Student: The target is a muconolactone isomerase domain-containing protein from a Rhodospirillaceae bacterium. Its site mixes greasy helical surface with polar loops and charged side chains. How can a minibinder cover the first without burying the rest unpartnered?

Target sequence: MIYMIEAKIDYNLIDQEALPAILEAEWKISDELHASGRMLGIWRKANAKGVVAIWNMPDHDAVSDQIRAMPLYPYFSEVAVTPLVAHPRFPQYCEPPQDAD

Starting binder: GKKMKTLIIELPTKTEKLRKKLLREYKKAIKILKKAKPELGKNIKAKSKVEFKGEKTIIYLEVPEEYIDDAQDVRAMILEIYLRVKKQ

Computed backbone of the complex, before any changes:
């Protein structure tokens, strides 16, 4: 099941000396999510106001558990989870990318 | 007139390669920011200075006080860019 995850981080809550290590831990988990097919994409908003990710999770509980497990979770000021379905006209654009063809 | 605030980020840039990548990539991100949100882009000034023969890069973000929270997000984005290019 596909979910759009929108998160804002309150960087004022994070010690600047600790932030690099927290980000590296966050990115390691994001790499693992992508490698397992549980994260299909992640974007930083161009206005710098947080991230948008597309997750592929079995259910809402799995999404909630993963959000709580993220190293940045204590510093999220906003989190929105929106279940998505493929657009009825363009389902072929909503599949995970596959090699060629 | 307006009350201006400056956020500072000091970044070790131990090699010329890292320094050049950082300067290129953060300026690219600021360009995109200015296109995506022109009001923030008009009010944020980003400058950089290189010290100790390139071993330290200092980036200054100057904004009116009402944009300070936005500037903190931009500073975090610059740190994220630095950490990415450092790994490359």
């Amino acid at each position: 099941m596909i979910y759009m995850i929108e998160a804002k981080i309150d960087y004022n809550l994070i010690d600047q000396e600790a932030l690099p290590a927290i980000l590296e831990a966050e990115w390691k988990i994001s790499d693992e999510l992508h490698a397992s097919g549980r994260m299909l994409g992640i974007w930083r908003k161009a206005n710098a106001k947080g991230v948008v990710a597309i997750w592929n999770m079995p259910d809402h509980d799995a999404v909630s558990d993963q959000i709580r497990a993220m190293p940045l979770y204590p510093y999220f000021s906003e989190v929105a989870v929106t279940p998505l379905v493929a657009h009825p006209r363009f389902p072929q654009y909503c599949e995970p990318p596959q090699d060629a063809d | 007139g307006k009350k201006m605030k400056t956020l500072i980020i000091e970044l070790p840039t131990k090699t010329e390669k890292l320094r050049k990548k950082l300067l290129r990539e953060y300026k690219k991100a600021i360009k995109i920011l200015k296109k995506a949100k022109p009001e923030l882009g008009k009010n944020i000034k980003a400058k950089s200075k290189v010290e100790f023969k390139g071993e330290k890069t200092i980036i200054y973000l100057e904004v009116p006080e009402e944009y300070i929270d936005d500037a903190q997000d931009v500073r975090a984005m610059i740190l994220e860019i630095y950490l990415r290019v450092k790994k490359q």

Tutor: We can follow mutations made to the best design so far, called the template. All structures and binding effects here come from computation, and none is an experimental measurement.

Student: The first design is D73N+V74S+M77R+E80P. In the binder's third helix, Asp73 touches the target's Ala48 and Lys49, Val74 grazes Ala48, and Met77 meets Arg44. Glu80 bonds to Tyr11 and Arg44 and lies against Trp27.

Tutor: Predicted binding is reduced, with no reliable placement on the target. Proline may distort the helix, and trading two acids away while adding arginine probably suits the target's Arg44 and Lys49 poorly.

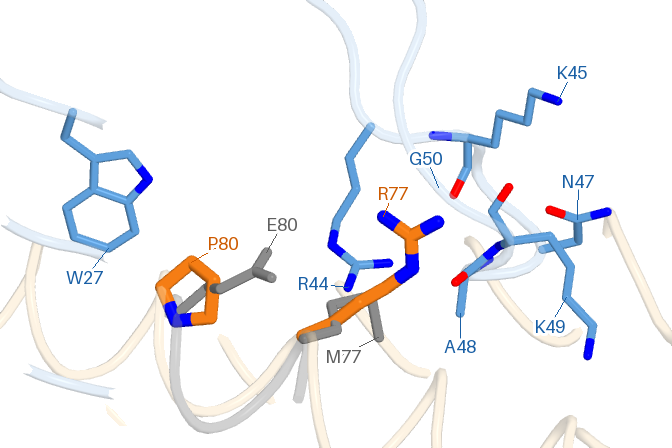
E80P and M77R, overlaid on the template's pose near target Trp27 and Arg44, with old side chains gray, new ones orange and target residues blue. In every panel, a dashed line is a polar contact in that particular model; only those that persist from model to model count as bonds in the text.

Student: What about Q72S+A76W? Binder Gln72 hydrogen-bonds to target Asn12, and Ala76 rests against Tyr11.

Tutor: This reduces predicted binding and leaves the pose uncertain. Tryptophan may be too large for the space beside Tyr11, though its effect cannot be separated from the serine's.

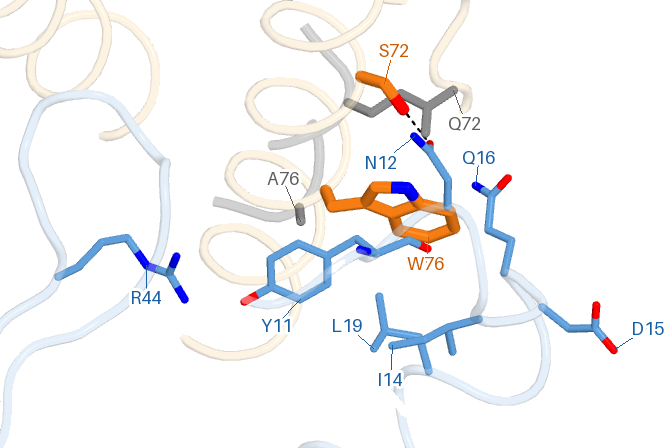
A76W and Q72S with target Tyr11, Asn12 and Gln16.

Student: And D70S+L83F? Binder Asp70 forms a salt bridge with target Lys49, while Leu83 sits against Pro20, Leu23 and Trp27.

Tutor: Predicted binding is reduced, and no dependable pose emerges. Serine gives up the charge pairing, and a rigid ring may fit that hydrophobic patch less well than leucine.

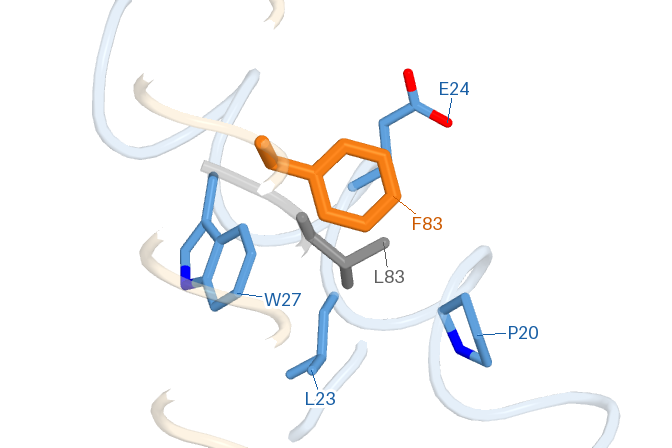
L83F with target Pro20, Leu23, Glu24 and Trp27.

Student: K37Y changes a binder loop residue that touches target Asn47. What happens?

Tutor: Predicted binding is improved, so this becomes the template. Tyr37 covers both Ala46 and Asn47, probably offering that loop a broader, firmer surface than lysine. Binder Leu40 now reaches Asn47 and Met77 reaches Ala48, while Ala36 leaves Ala46.

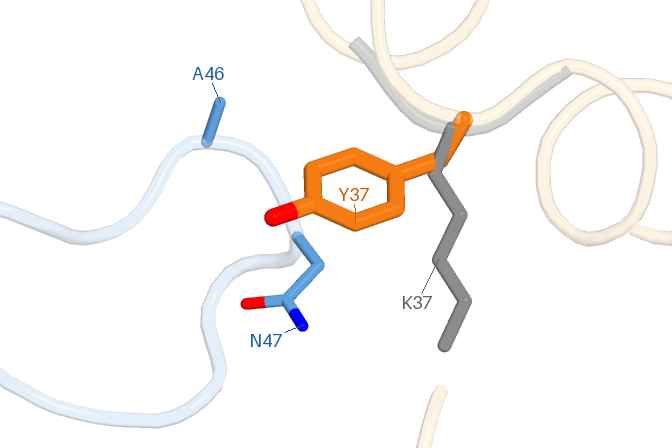
K37Y with target Ala46 and Asn47.

Student: Next is L18S+Q72E+D73E+A76V. Binder Leu18 has no lasting target contact, and Gln72 now only brushes Tyr11 and Asn12. Asp73 touches Ala48 and pairs with Lys49, and Ala76 meets Tyr11.

Tutor: The result is reduced predicted binding. Ser18 and Glu72 hold nothing steadily, and Glu73 keeps its neighbors but not the salt bridge. Val76 additionally reaches Leu19, yet binder Leu79 loses Pro20, and Glu80 loses Leu23 and its bond to Tyr11. The larger side chains may nudge the helix away.

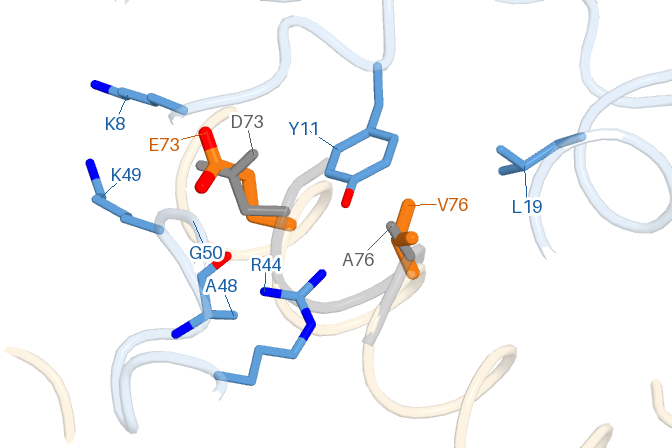
D73E and A76V with target Tyr11, Leu19, Ala48 and Lys49.

Student: How about D70E+D73Q+A76V+R84W? Both binder aspartates pair with target Lys49, Ala76 touches Tyr11, and Arg84 skims Trp27.

Tutor: Predicted binding is reduced. Trp84 meets Trp27, Val76 stays on Tyr11, and Gln73 bonds to the target's Ile9 backbone. Binder Asp69 and Arg75 also find Lys8 and Gln16. However, neither Glu70 nor Gln73 pairs with Lys49, and contacts to Asn47, Ala48 and Pro20 disappear elsewhere. Those losses apparently outweigh the gains.

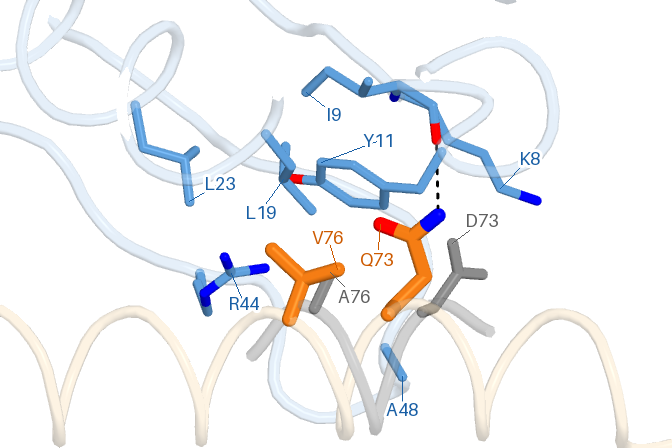
D73Q and A76V with target Ile9, Tyr11 and Ala48.

Student: In L40D+R75S, binder Leu40 in the second helix starts against target Asn47, and Arg75 just grazes Gln16.

Tutor: Predicted binding is essentially unchanged, and the template stays. Neither replacement keeps a steady contact, suggesting that the old ones contribute little in this template.

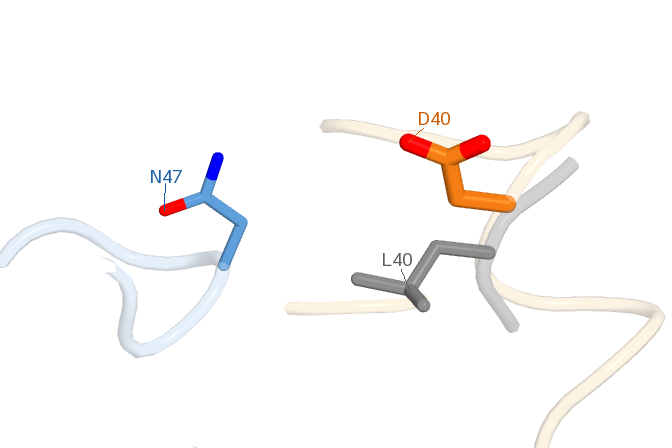
L40D with target Asn47.

Student: What does D73E do alone? The binder's aspartate lies against target Ala48 and is salt-bridged to Lys49.

Tutor: It reduces predicted binding, and the pose becomes unreliable. The charge is the same and only one methylene is added, so the acid's reach seems to matter here.

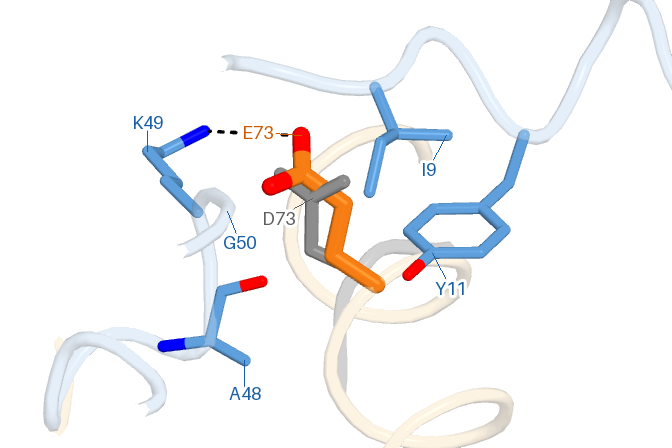
D73E with target Tyr11, Ala48, Lys49 and Gly50.

Student: Then D73K+A76P, replacing that same Asp73 and the binder alanine against target Tyr11?

Tutor: Predicted binding is sharply reduced, without a trustworthy pose. Lysine brings positive charge toward the target's Arg44 and Lys49, while proline removes a backbone hydrogen bond within the helix. Either could be responsible.

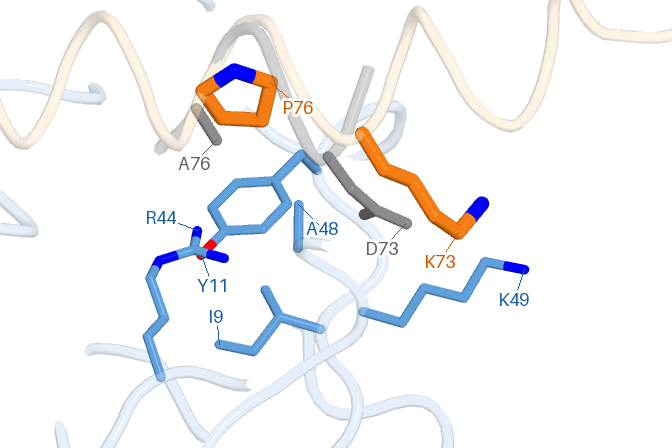
D73K and A76P with target Tyr11, Arg44 and Lys49.

Student: Consider A29L+D73E+R75F+K87E. Binder Ala29 has no steady target contact, Asp73 pairs with Lys49, Arg75 brushes Gln16, and Lys87 pairs with Glu24.

Tutor: Here predicted binding is greatly reduced, and the placement is unresolved. D73E is already unfavorable alone. Turning Lys87 into an acid may add repulsion from target Glu24, but the other mutations could contribute too.

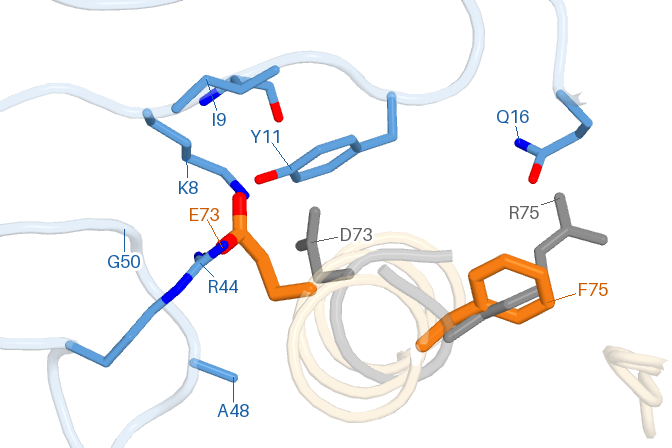
D73E and R75F with target Tyr11, Gln16, Arg44 and Ala48.

Student: What if binder Leu40, against target Asn47, changes through L40Y?

Tutor: That leaves predicted binding about unchanged, so it is not kept. Tyr40 bonds to the Asn47 backbone and touches Lys49, and binder Leu33 reaches Ala46, but Asp73 loses its salt bridge to Lys49. These changes may cancel.

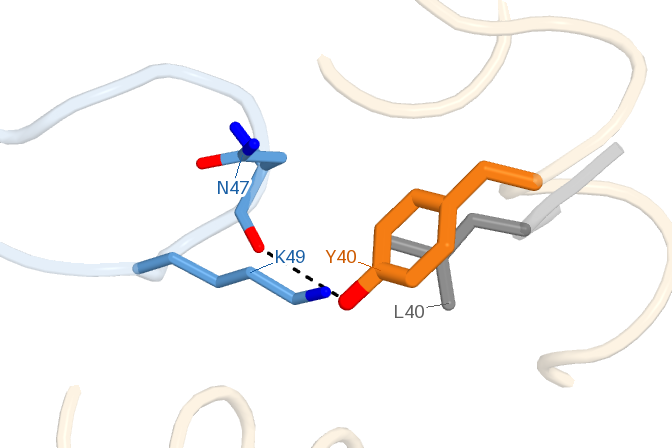
L40Y with target Asn47 and Lys49.

Student: Now L79E+E80Y. Binder Leu79 contacts target Leu19, Pro20 and Leu23. Glu80 touches Leu23 and Trp27, hydrogen-bonds to Tyr11 and pairs with Arg44.

Tutor: Predicted binding is heavily reduced, and no convincing pose remains. A likely reason is that the pair puts a charge against hydrophobic surface while removing the acid that complements Arg44.

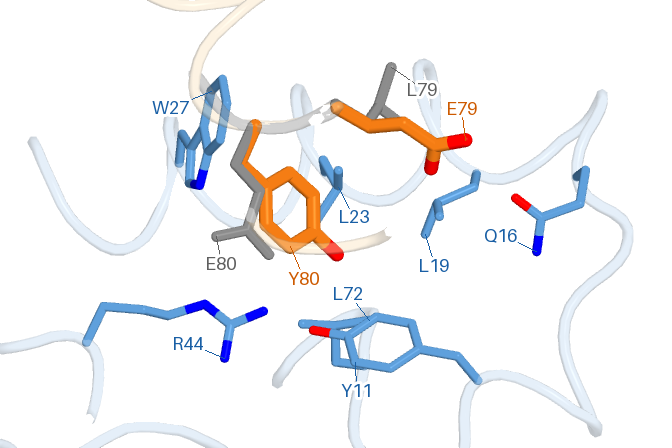
E80Y and L79E, overlaid on the template's pose near target Leu19, Leu23, Trp27 and Arg44.

Student: And Q72G+D73E? Binder Gln72 lightly touches target Tyr11 and Asn12, and Asp73 sits by Ala48 and Lys49.

Tutor: Reduced predicted binding follows. Gly72 remains a marginal contact. Glu73 leaves Lys49 to pair with Arg44 and bond to the Gly50 backbone. Binder Ile68 gains a backbone bond with Asn12, but Asp69 nears the like-charged Asp10, Leu33 loses Asn47, and Met77 loses Ala48. The longer acid may fit only by shifting its surroundings.

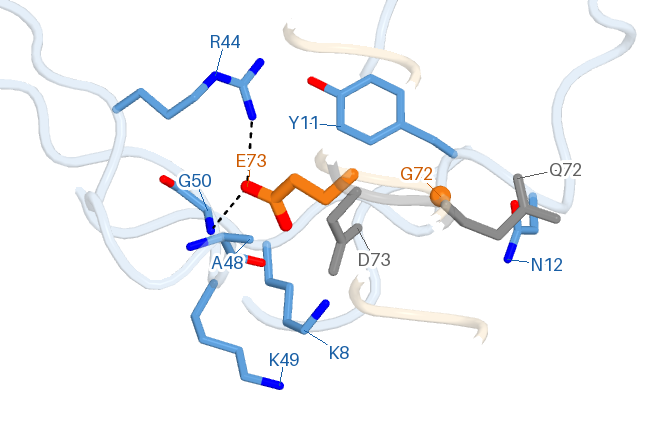
D73E and Q72G with target Asn12, Arg44, Lys49 and Gly50.

Student: What about I32Y+L33W+V74I+L79F? In the binder's first helix, Ile32 grazes target Ala46 and Leu33 touches Asn47. Val74 grazes Ala48, and Leu79 meets Leu19, Pro20 and Leu23.

Tutor: Predicted binding is much reduced, with no reliable pose. Every replacement is larger, so crowding at the interface or within the binder is plausible.

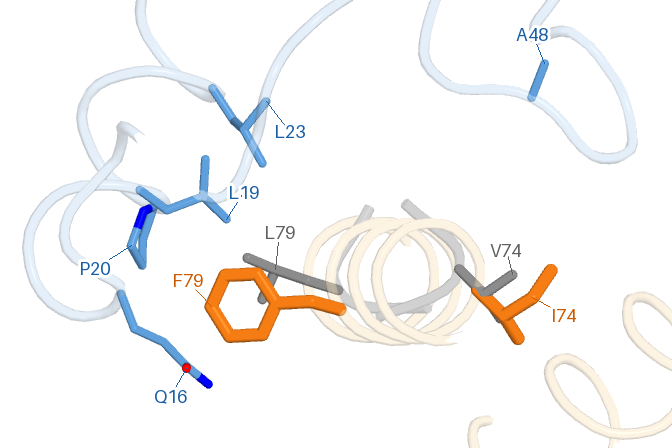
L79F and V74I with target Leu19, Pro20, Leu23 and Ala48.

Student: Next comes L33Y+D70I+V74I+A76S. Binder Leu33 touches target Asn47, Asp70 pairs with Lys49, Val74 skims Ala48, and Ala76 meets Tyr11.

Tutor: The combination reduces predicted binding. Tyr33 contacts Ala46 and Ala48, Ile70 touches Ala48, and Ile74 stays peripheral. Ser76 bonds to Tyr11 and Arg44, while Glu80 loses its Tyr11 bond and Met77 leaves Ala48. Asp73 switches to Arg44, so Lys49 loses both acidic partners, which may be the main cost.

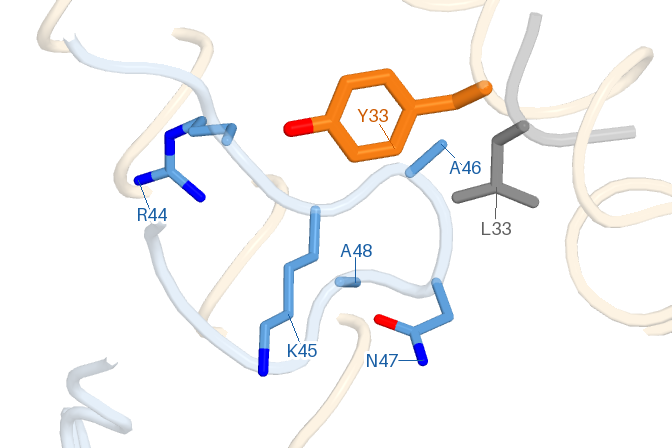
L33Y with target Ala46, Asn47 and Ala48.

Student: And I68K+Q72G? Binder Ile68 has no persistent target contact, and Gln72 only brushes Tyr11 and Asn12.

Tutor: Predicted binding is improved, making this the new template. Neither new residue makes a substantial contact. Instead, binder Asp69 gains a backbone bond with Asn12, and Asp73 bonds to the Tyr11 backbone, although it also nears Asp10 and Glu80 loses its Tyr11 bond. Glycine may let the helix settle closer, but neither mutation is tested alone.

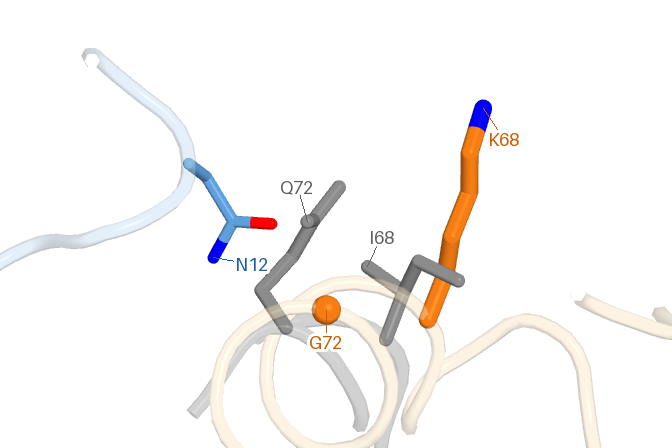
Q72G and I68K with target Asn12.

Student: What of M4L+E10K+D70E+L79T? Met4 and Glu10, in the binder's first strand, have no steady target contacts. Asp70 pairs with Lys49, and Leu79 now touches Leu19 and Pro20.

Tutor: This improves predicted binding and is carried forward. Leu4 makes no steady contact, and Lys10 grazes Gln16. Glu70 keeps the Lys49 salt bridge and lies against Ala48 and Lys49. Thr79 touches Leu19, Pro20 and Leu23 while hydrogen-bonding to Gln16, so its methyl and hydroxyl may suit this boundary between greasy and polar surface.

The backbone bond with Asn12 passes from binder Asp69 to Lys68. Asp73 trades its Tyr11 bond for a backbone bond with Arg44, and Asp69 replaces it near Asp10. No single mutation can take the credit.

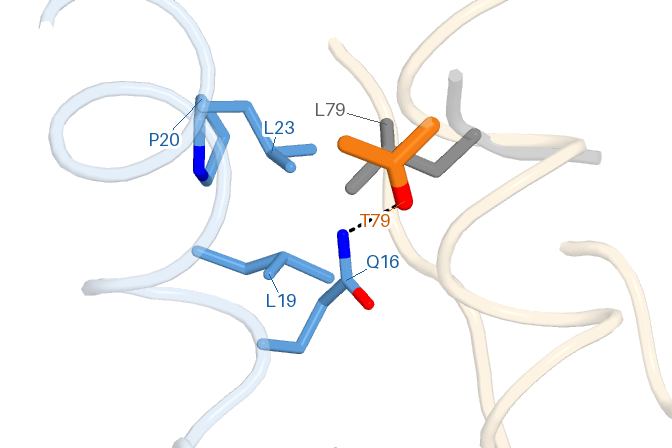
L79T with target Gln16, Leu19, Pro20 and Leu23.

Student: Which design is best overall?

Tutor: That last one, carrying M4L+E10K+K37Y+I68K+D70E+Q72G+L79T. Its predicted binding is greatly improved over the start, and its modelled interface is confident.

Final binder: GKKLKTLIIKLPTKTEKLRKKLLREYKKAIKILKKAYPELGKNIKAKSKVEFKGEKTIIYLEVPEEYKDEAGDVRAMITEIYLRVKKQ

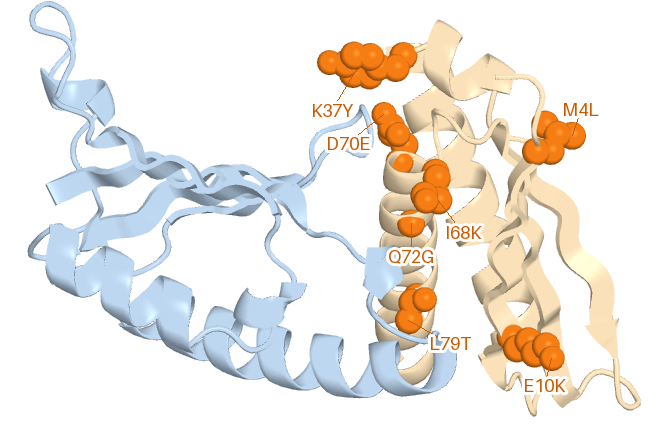
The final complex, with the target pale blue, the binder pale orange and side chains that differ from the start as orange spheres.

Student: So what does this target want from a binder?

Tutor: The predictions favor a helix with acids facing the target's basic residues. In the final design, binder Glu70 pairs with Lys49, while Asp73 and Glu80 pair with Arg44. Position 73 favors the short aspartate, since every design replacing it has reduced predicted binding.

Along that helix, the predictions favor small residues at 72 and 76 near target Asn12 and Tyr11, Met77 against Arg44, threonine at 79 between Gln16 and the hydrophobic patch, and Leu83 against Pro20, Leu23 and Trp27. These preferences are tentative, because those positions change only in combinations. Binder Arg75 ends up bonding to Gln16 and the Tyr11 and Ile14 backbones. Outside the helix, tyrosine at 37 against target Ala46 and Asn47 is the one gain isolated by a single mutation, while position 40 is tolerant.

The predictions discourage lengthening Asp73. Less certainly, they argue against prolines in the binding helix, large rings at 76, 79 or 83, charge against the hydrophobic patch, and removing the acids that face Arg44 and Lys49.